Reading the interface between a minibinder and MraZ

The binder covers a surface of the bacterial transcriptional regulator MraZ where nonpolar side chains on helices lie beside loops bearing aromatic and acidic residues. It is a 66-residue minibinder that meets this surface with two helices.

Target sequence: MFLGQYSHTIDSKNRLTIPARYRAALASGAAIVQGFECNLLVYTTETFQKLASRVSMHSTTNKEVRAMRRVLFGRASEVSLDSTGRILIPTFLQEYAELDTEVTIVGSGDYFEIWSKEGWVKELVSITDPEANAERFTAFDLSTG

Starting binder sequence: MSPKKKRLLEELLKAFRGYEAADGELEAFKRKFPGERKSPEARRLRHKSPRAWKNMMIKLIIFLNA

Backbone model:
Amino acid sequence: MFLGQYSHTIDSKNRLTIPARYRAALASGAAIVQGFECNLLVYTTETFQKLASRVSMHSTTNKEVRAMRRVLFGRASEVSLDSTGRILIPTFLQEYAELDTEVTIVGSGDYFEIWSKEGWVKELVSITDPEANAERFTAFDLSTG
Amino acid sequence: MSPKKKRLLEELLKAFRGYEAADGELEAFKRKFPGERKSPEARRLRHKSPRAWKNMMIKLIIFLNA
């Protein structure tokens, strides 16, 4: 279970310090994937394998499906904690999420997210903006007056 | 495979091709203009990629659940 928000940095060797509270859950490895925003998602290896198996069940003779699978899994990176509690973030993923030295790590339950500091500030503004929130929560019909 | 699932697969593959196109445009720009990584065009192309990825992933989830 990944909870809370943490500010950390990526070092000159592309490694990110993981919050101490998250490290036990990552002891058997992790997978980093592209997120739905300009961010990254980090799953435990166990959780990622469960998600991956659903996609793999549709690996067939269809060449376009095989090409799609190569992109989905080729854009994922398996990583493990080093002795000082850091993980390597490949440069192509840092570019996708527009990461710089300072990042924000955000717990999301069974996975966590990695955002640039600037990207997370923009997301927080979007979440707290009443007009953006009204559009985002239209399905719940929440009235804010 | 059911007709509904076949249609959802076609929509997913269309979204996948859209992602490949967006990613390909960005990579081609970076290759041709390596010193313009902060230019307005580079920023525009980077903005397209997460949107295309999100669209593809949404369609993947719908297909897998069908």
């Amino acid at each position: 279970m990944f909870l809370g928000q943490y500010s950390h940095t990526i070092d000159s060797k592309n490694r990110l310090t993981i919050p101490a509270r998250y490290r036990a859950a990552l002891a058997s490895g992790a997978a980093i994937v592209q997120g739905f925003e300009c961010n990254l998602l980090v799953y435990t290896t166990e959780t990622f394998q469960k998600l991956a198996s659903r996609v793999s069940m549709h690996s067939t003779t269809n060449k376009e499906v095989r090409a799609m699978r190569r992109v989905l899994f080729g854009r994922a990176s398996e990583v493990s904690l080093d002795s000082t509690g850091r993980i390597l973030i490949p440069t192509f993923l840092q570019e996708y999420a527009e990461l710089d030295t300072e990042v924000t790590i955000v717990g999301s339950g069974d996975y966590f997210e990695i955002w640039s500091k600037e990207g997370w500030v923009k997301e927080l503004v979007s979440i707290t903006d009443p007009e953006a929130n009204a559009e985002r929560f239209t399905a719940f019909d929440l009235s804010t007056g | 495979m059911s007709p509904k699932k076949k249609r959802l697969l076609e929509e997913l593959l269309k979204a996948f091709r859209g992602y490949e196109a967006a990613d390909g445009e960005l990579e081609a720009f970076k290759r041709k203009f390596p010193g313009e990584r902060k230019s307005p065009e580079a920023r525009r192309l980077r903005h397209k990629s997460p949107r295309a990825w999100k669209n593809m992933m949404i369609k993947l989830i719908i297909f897998l659940n069908a």

Every structure and change in binding described here is computed, and none has been measured. Each mutant makes one edit to the best design so far, initially the starting binder, and edit positions always refer to the binder.

In the first helix, binder L12 rests against target M68. Does L to M at position 12 make a better or a worse binder?

Prediction: Neither; it stays comparable, and the edit is not kept. Methionine also lies against M68, and binder M57 picks up target L72. One flexible nonpolar side chain seems to stand in for the other.

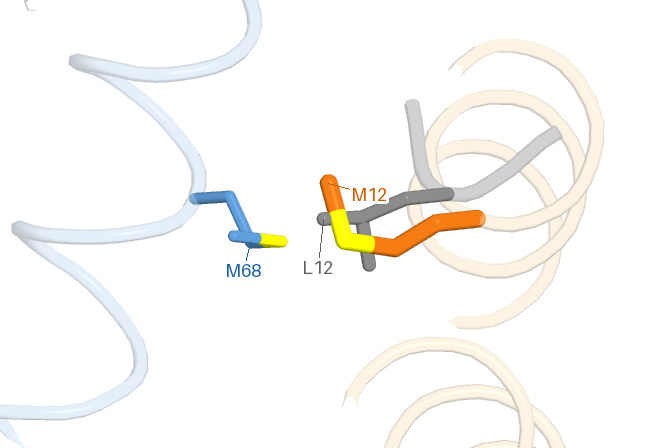
L to M at position 12 beside target M68, with the old side chain gray, the new one orange and the target blue. Each close-up shows one of several predicted models, with close polar atoms joined by dashes; the text follows the consensus of the predictions, so the two can differ.

Binder E20, in the first helix, has no lasting contact with the target. If the design acquires E to L at position 20, which way does binding move?

Prediction: Upward, and this mutant becomes the best design so far. Leucine only grazes target V71, while binder Y19 gains a hydrogen bond to target R75. With so little direct contact, the benefit may come from removing a charge beside a nonpolar patch or from settling the neighboring tyrosine.

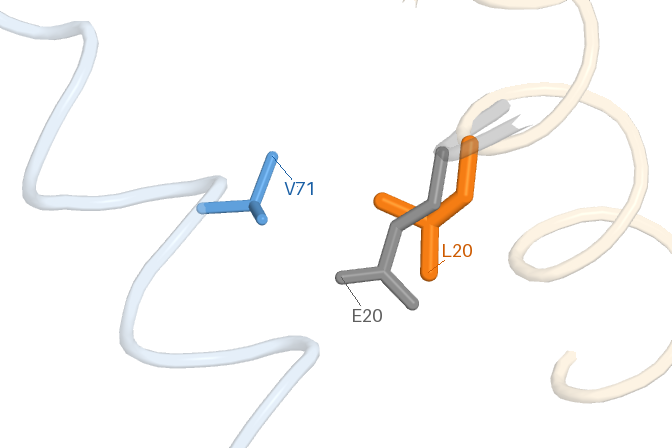
E to L at position 20, with target V71.

In the second helix, binder M57 sits against target F36 and L72. Does M to F at position 57 improve binding?

Prediction: No, it is roughly neutral, so methionine stays. The ring keeps F36 and trades L72 for target L51. Binder Y19, H47 and P50 add contacts with target Q34, C38 and E37, respectively, but the rearrangement apparently brings no net benefit.

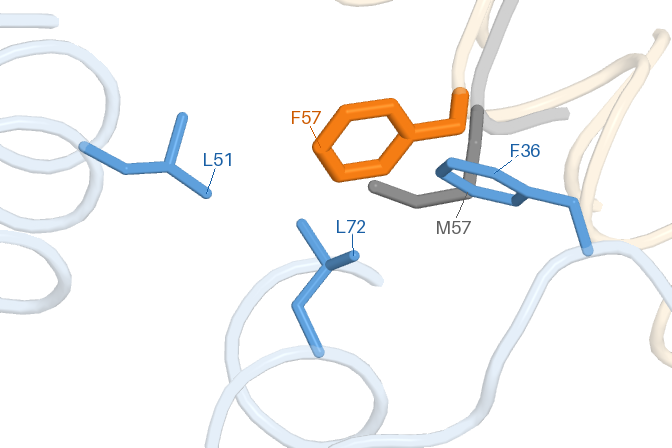
M to F at position 57, with target F36, L51 and L72.

Binder L60, in the second helix, leans on target L72. Does the mutant with L to A at position 60 retain, exceed or fall short of the binding of the best design so far?

Prediction: It falls short and is set aside. Alanine makes no persistent target contact, probably because its lone methyl group cannot span the gap that leucine fills.

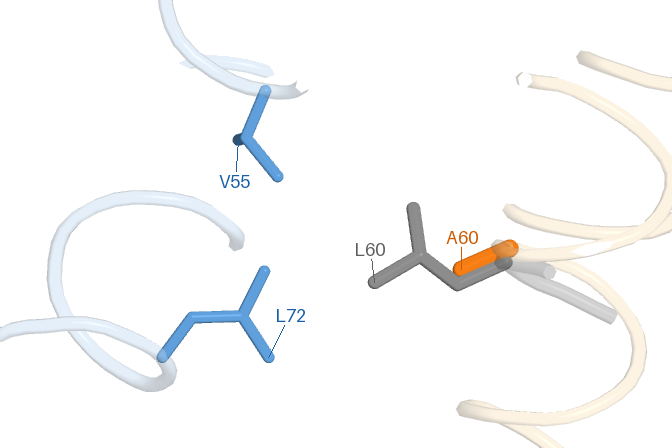
L to A at position 60, with target V55 and L72.

Binder F16, in the first helix, lies across A67, M68 and V71 on a target helix. What is the expected effect of F to R at position 16?

Prediction: Greatly diminished binding, so phenylalanine stays. Arginine still reaches M68 and V71 and forms a salt bridge with target E64, but A67 is lost, as is binder R17's own bridge to E64. The edit likely puts a charge on a nonpolar patch while merely exchanging one ion pair for another.

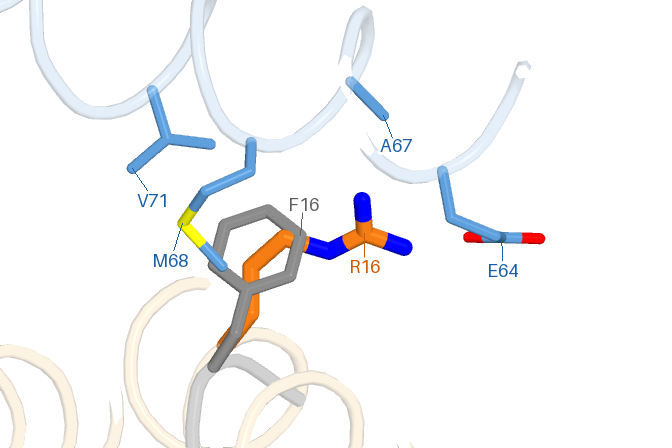
F to R at position 16, with target E64, A67, M68 and V71.

Valine offers a small nonpolar replacement for that same ring over target A67, M68 and V71. Does F to V at position 16 reduce binding?

Prediction: Yes, and the edit is dropped. Valine touches only M68. Binder L20 and W53 close against V71, and binder Y19 switches its hydrogen bond from target R75 to Q34. Nonpolar character alone seems insufficient without the ring's breadth.

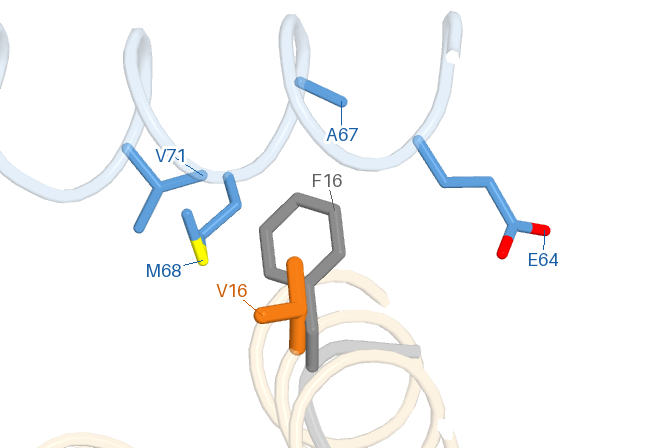
F to V at position 16, with target E64, A67, M68 and V71.

Binder L12 has target M68 as its packing partner. Is the binder better or worse with L to V at position 12?

Prediction: Neither; binding is comparable, and leucine remains. The shorter valine still reaches M68, as methionine does, suggesting that this contact demands no exact shape.

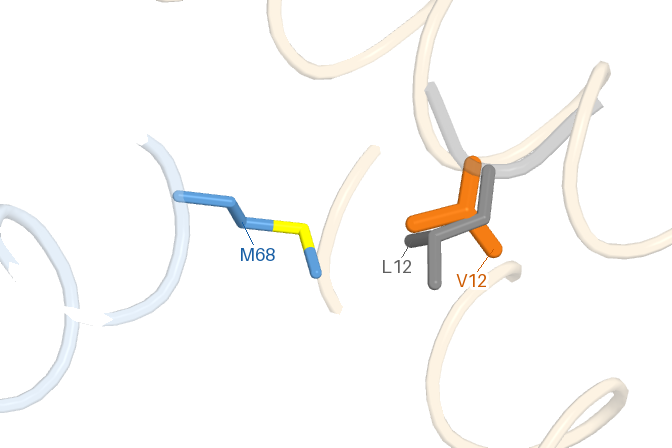
L to V at position 12, with target M68.

Near the end of the second helix, binder F63 rests on H58 in a target loop. Where would binding go with F to A at position 63?

Prediction: Downward, so the edit is not carried forward. Alanine has no stable contact with the target. Binder L64 now meets H58, but apparently cannot make up for a side chain at position 63 that reaches the histidine.

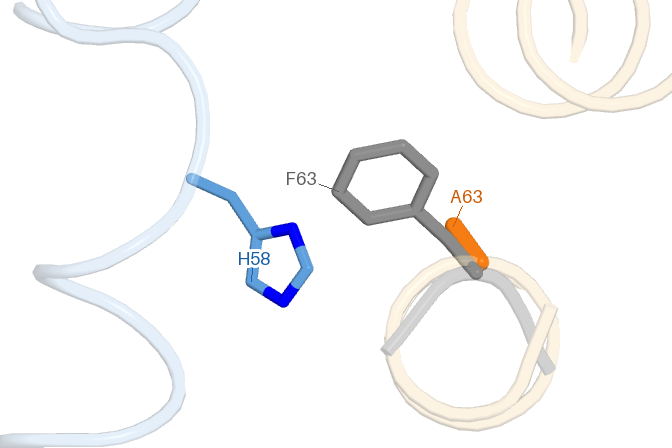
F to A at position 63, with target H58.

Binder F16 covers target A67, M68 and V71, and isoleucine is a carbon larger than valine. Does F to I at position 16 improve binding?

Prediction: No, it makes binding far worse and is discarded. Isoleucine meets target E64 and M68 but misses A67 and V71. Binder L12, L13 and Y19 also lose their respective contacts with target M68, E64 and R75. Branching close to the backbone may unseat the first helix, though why this costs more than the similarly branched valine is uncertain.

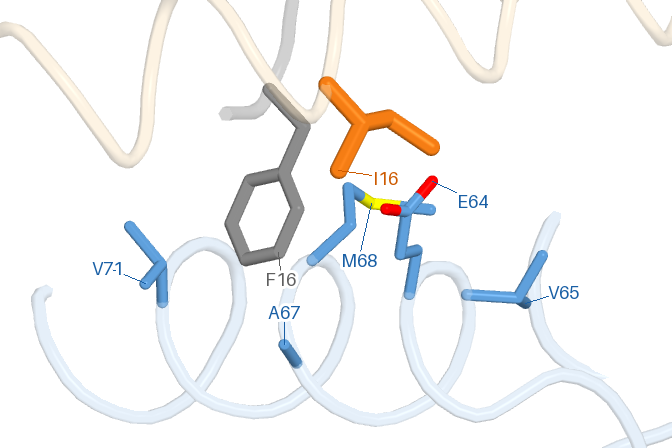
F to I at position 16, with target E64, V65, A67, M68 and V71.

Binder R43, in the second helix, sits near another positive charge, target K122. Does R to N at position 43 leave binding level with, above or below that of the best design so far?

Prediction: Level with it, and arginine stays. Asparagine makes no consistent target contact. Binder L13 and R17 gain packing against target V65 and E64, while binder Y19 leaves target V71. Any relief from repulsion appears small or offset.

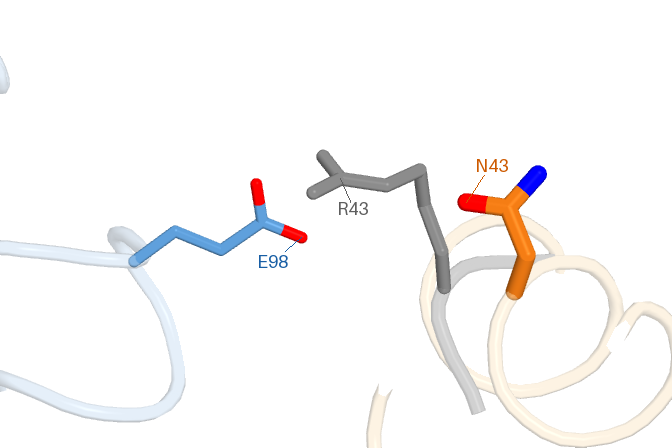
R to N at position 43, with target E98.

Binder S49, in the second helix, just brushes target Y96. What effect on binding is expected from S to V at position 49?

Prediction: Enhanced binding, and the edit joins L20 in the best design so far. Valine presses against Y96, and binder W53 now contacts that ring too. A nonpolar side chain probably suits the tyrosine's aromatic surface better than a small hydroxyl does.

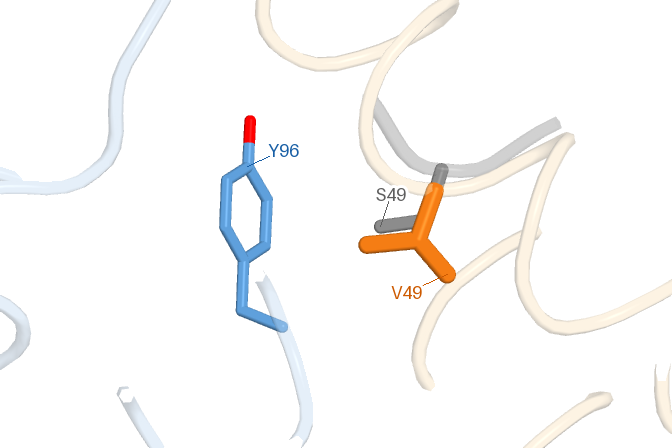
S to V at position 49, with target Y96.

In this updated design, binder F16 still spans target A67, M68 and V71. Does F to W at position 16 reduce binding?

Prediction: Yes, so phenylalanine is retained. Tryptophan touches the same residues, but binder Y19 loses its hold on V71. The larger ring may crowd its neighbor. Taken with arginine, valine and isoleucine, this suggests a site sensitive to size and shape as well as polarity.

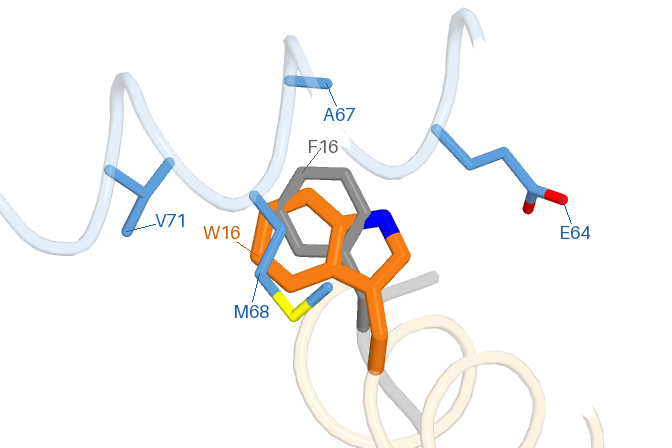
F to W at position 16, with target E64, A67, M68 and V71.

Binder E27, in the first helix, has no regular partner on the target. Does E to Q at position 27 yield a better or a worse binder?

Prediction: Neither; it is comparable and is not adopted. Glutamine likewise stays clear of the target, so the charge here probably matters little to the interface.

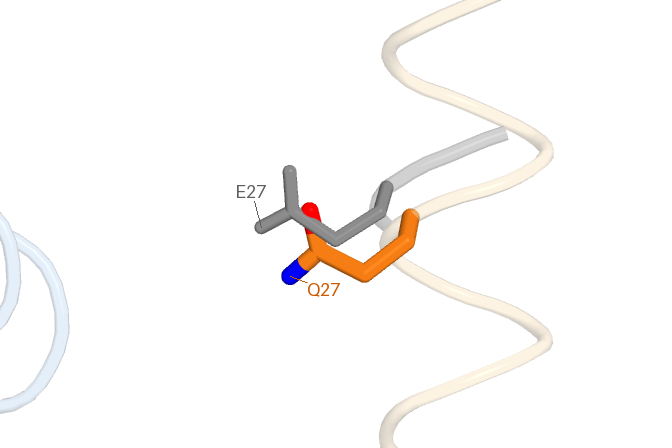
E to Q at position 27, with no target residue near enough to draw.

Binder P50, in the second helix, nestles against target C38 and Y96. If the best design so far acquires P to V at position 50, in which direction does binding move?

Prediction: Upward, and the edit is carried forward with L20 and V49. Valine keeps both contacts and adds target E37. Binder R43 forms a salt bridge with target E98, while binder R46 hydrogen-bonds to the backbone of target E95 and lies against Y96. Proline restricts the backbone and lacks an amide hydrogen, so replacing it may let this stretch of helix settle more closely.

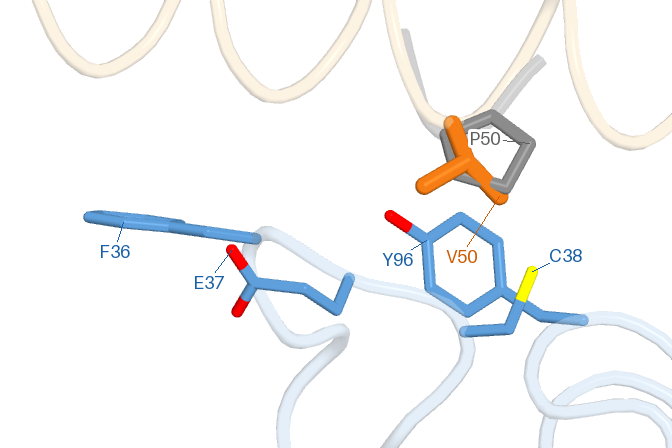
P to V at position 50, with target F36, E37, C38 and Y96.

The ring of binder F63 lies against target H58. Does F to E at position 63 improve binding?

Prediction: No, it is roughly neutral, and phenylalanine stays. Glutamate both touches H58 and hydrogen-bonds to it. Binder L64 also meets H58, while binder M57 loses target L72. Set beside alanine, this suggests that engaging the histidine matters more than being aromatic.

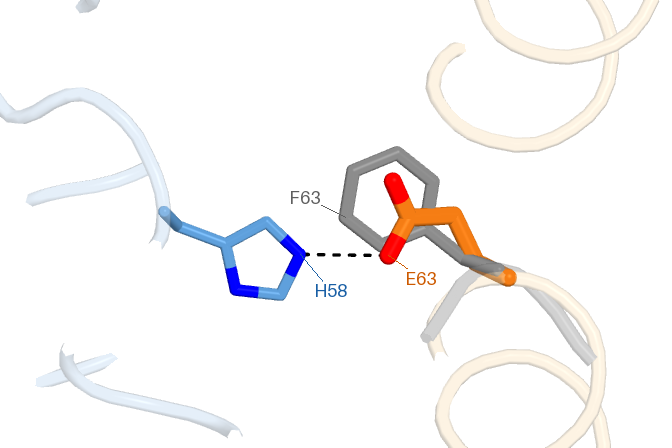
F to E at position 63, with target H58.

Binder K54, in the second helix, runs along target F36 and forms a salt bridge with target E37. Does K to A at position 54 retain, exceed or fall short of the binding of the best design so far?

Prediction: It retains it, and the design is left unchanged. Alanine gives up the bridge but still touches F36, which binder I58 now contacts as well. The ion pair may be worth little in competition with water, or the added packing may compensate.

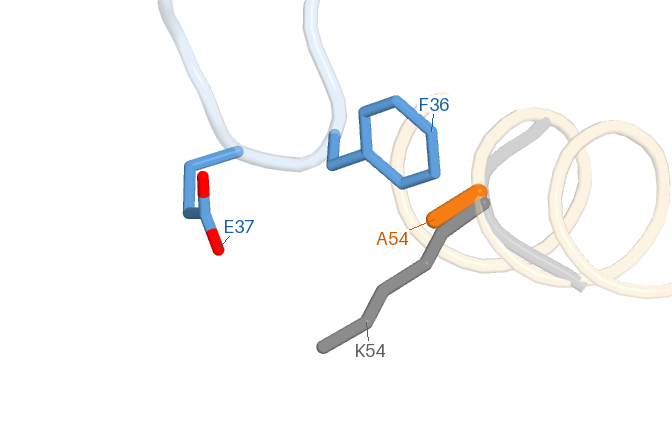
K to A at position 54, with target F36 and E37.

Binder L12 makes a nonpolar contact with target M68. What is the expected effect of L to T at position 12, which introduces a hydroxyl?

Prediction: Essentially none, and leucine is kept. Threonine holds the M68 contact and binder L13 joins it, while binder R17 loses its packing against target E64. The position seems to tolerate modest polarity as well as changes in size.

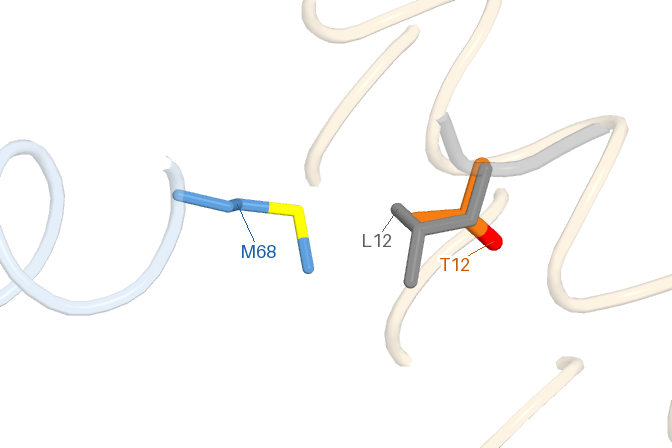
L to T at position 12, with target M68.

Binder I61, in the second helix, only skims target F36 in the best design so far. Does I to N at position 61 reduce binding?

Prediction: No, binding holds, though the edit is not taken up. Asparagine lightly touches target R54 instead. Binder L64 gains target H58, and binder R17 loses packing against target E64. Exchanging one marginal contact for another probably changes little.

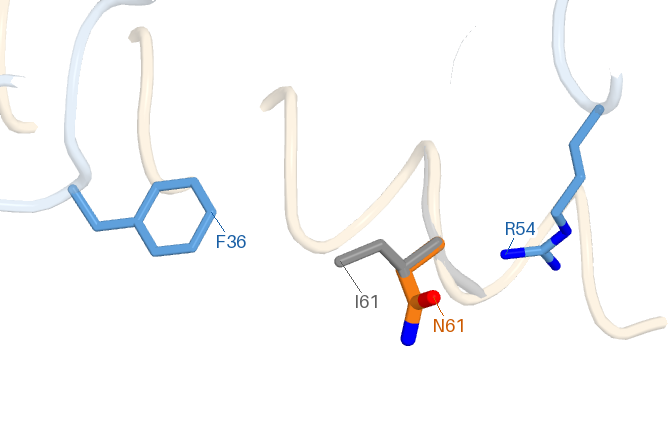
I to N at position 61, with target F36 and R54.

The best design overall combines E to L at position 20, S to V at position 49 and P to V at position 50. It is predicted to bind far better than the starting binder, and its interface is modelled with confidence.

Final binder sequence: MSPKKKRLLEELLKAFRGYLAADGELEAFKRKFPGERKSPEARRLRHKVVRAWKNMMIKLIIFLNA

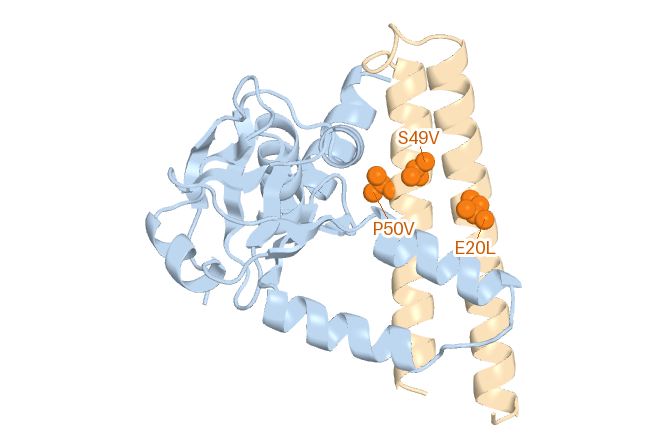
The whole final complex, with the target pale blue, the binder pale orange and the side chains that differ from the start as orange spheres.

On the binder's first helix, the predictions favor phenylalanine at position 16, spread over target A67, M68 and V71. Valine and tryptophan fare worse there, and arginine and isoleucine far worse. Leucine is preferred to glutamate at nearby position 20. On the second helix, the predictions favor valines at positions 49 and 50 near target Y96, leucine at 60 to reach target L72, and a side chain at 63 that engages target H58, whether phenylalanine or glutamate. Binder L20 and V49 are not among the firm contacts of the final model, so their benefit may be partly indirect.

Binder W53 touches target Q34, L72, R75 and Y96, and binder R17, K30, R43 and R46 pair with target glutamates, although no mutant isolates the worth of these contacts. Binder positions 12, 27, 54, 57 and 61 accept the replacements tried with little predicted change. What the predictions argue against is giving up phenylalanine at 16, placing charge at 16 or 20 by the target's nonpolar patch, and trimming 60 or 63 to alanine.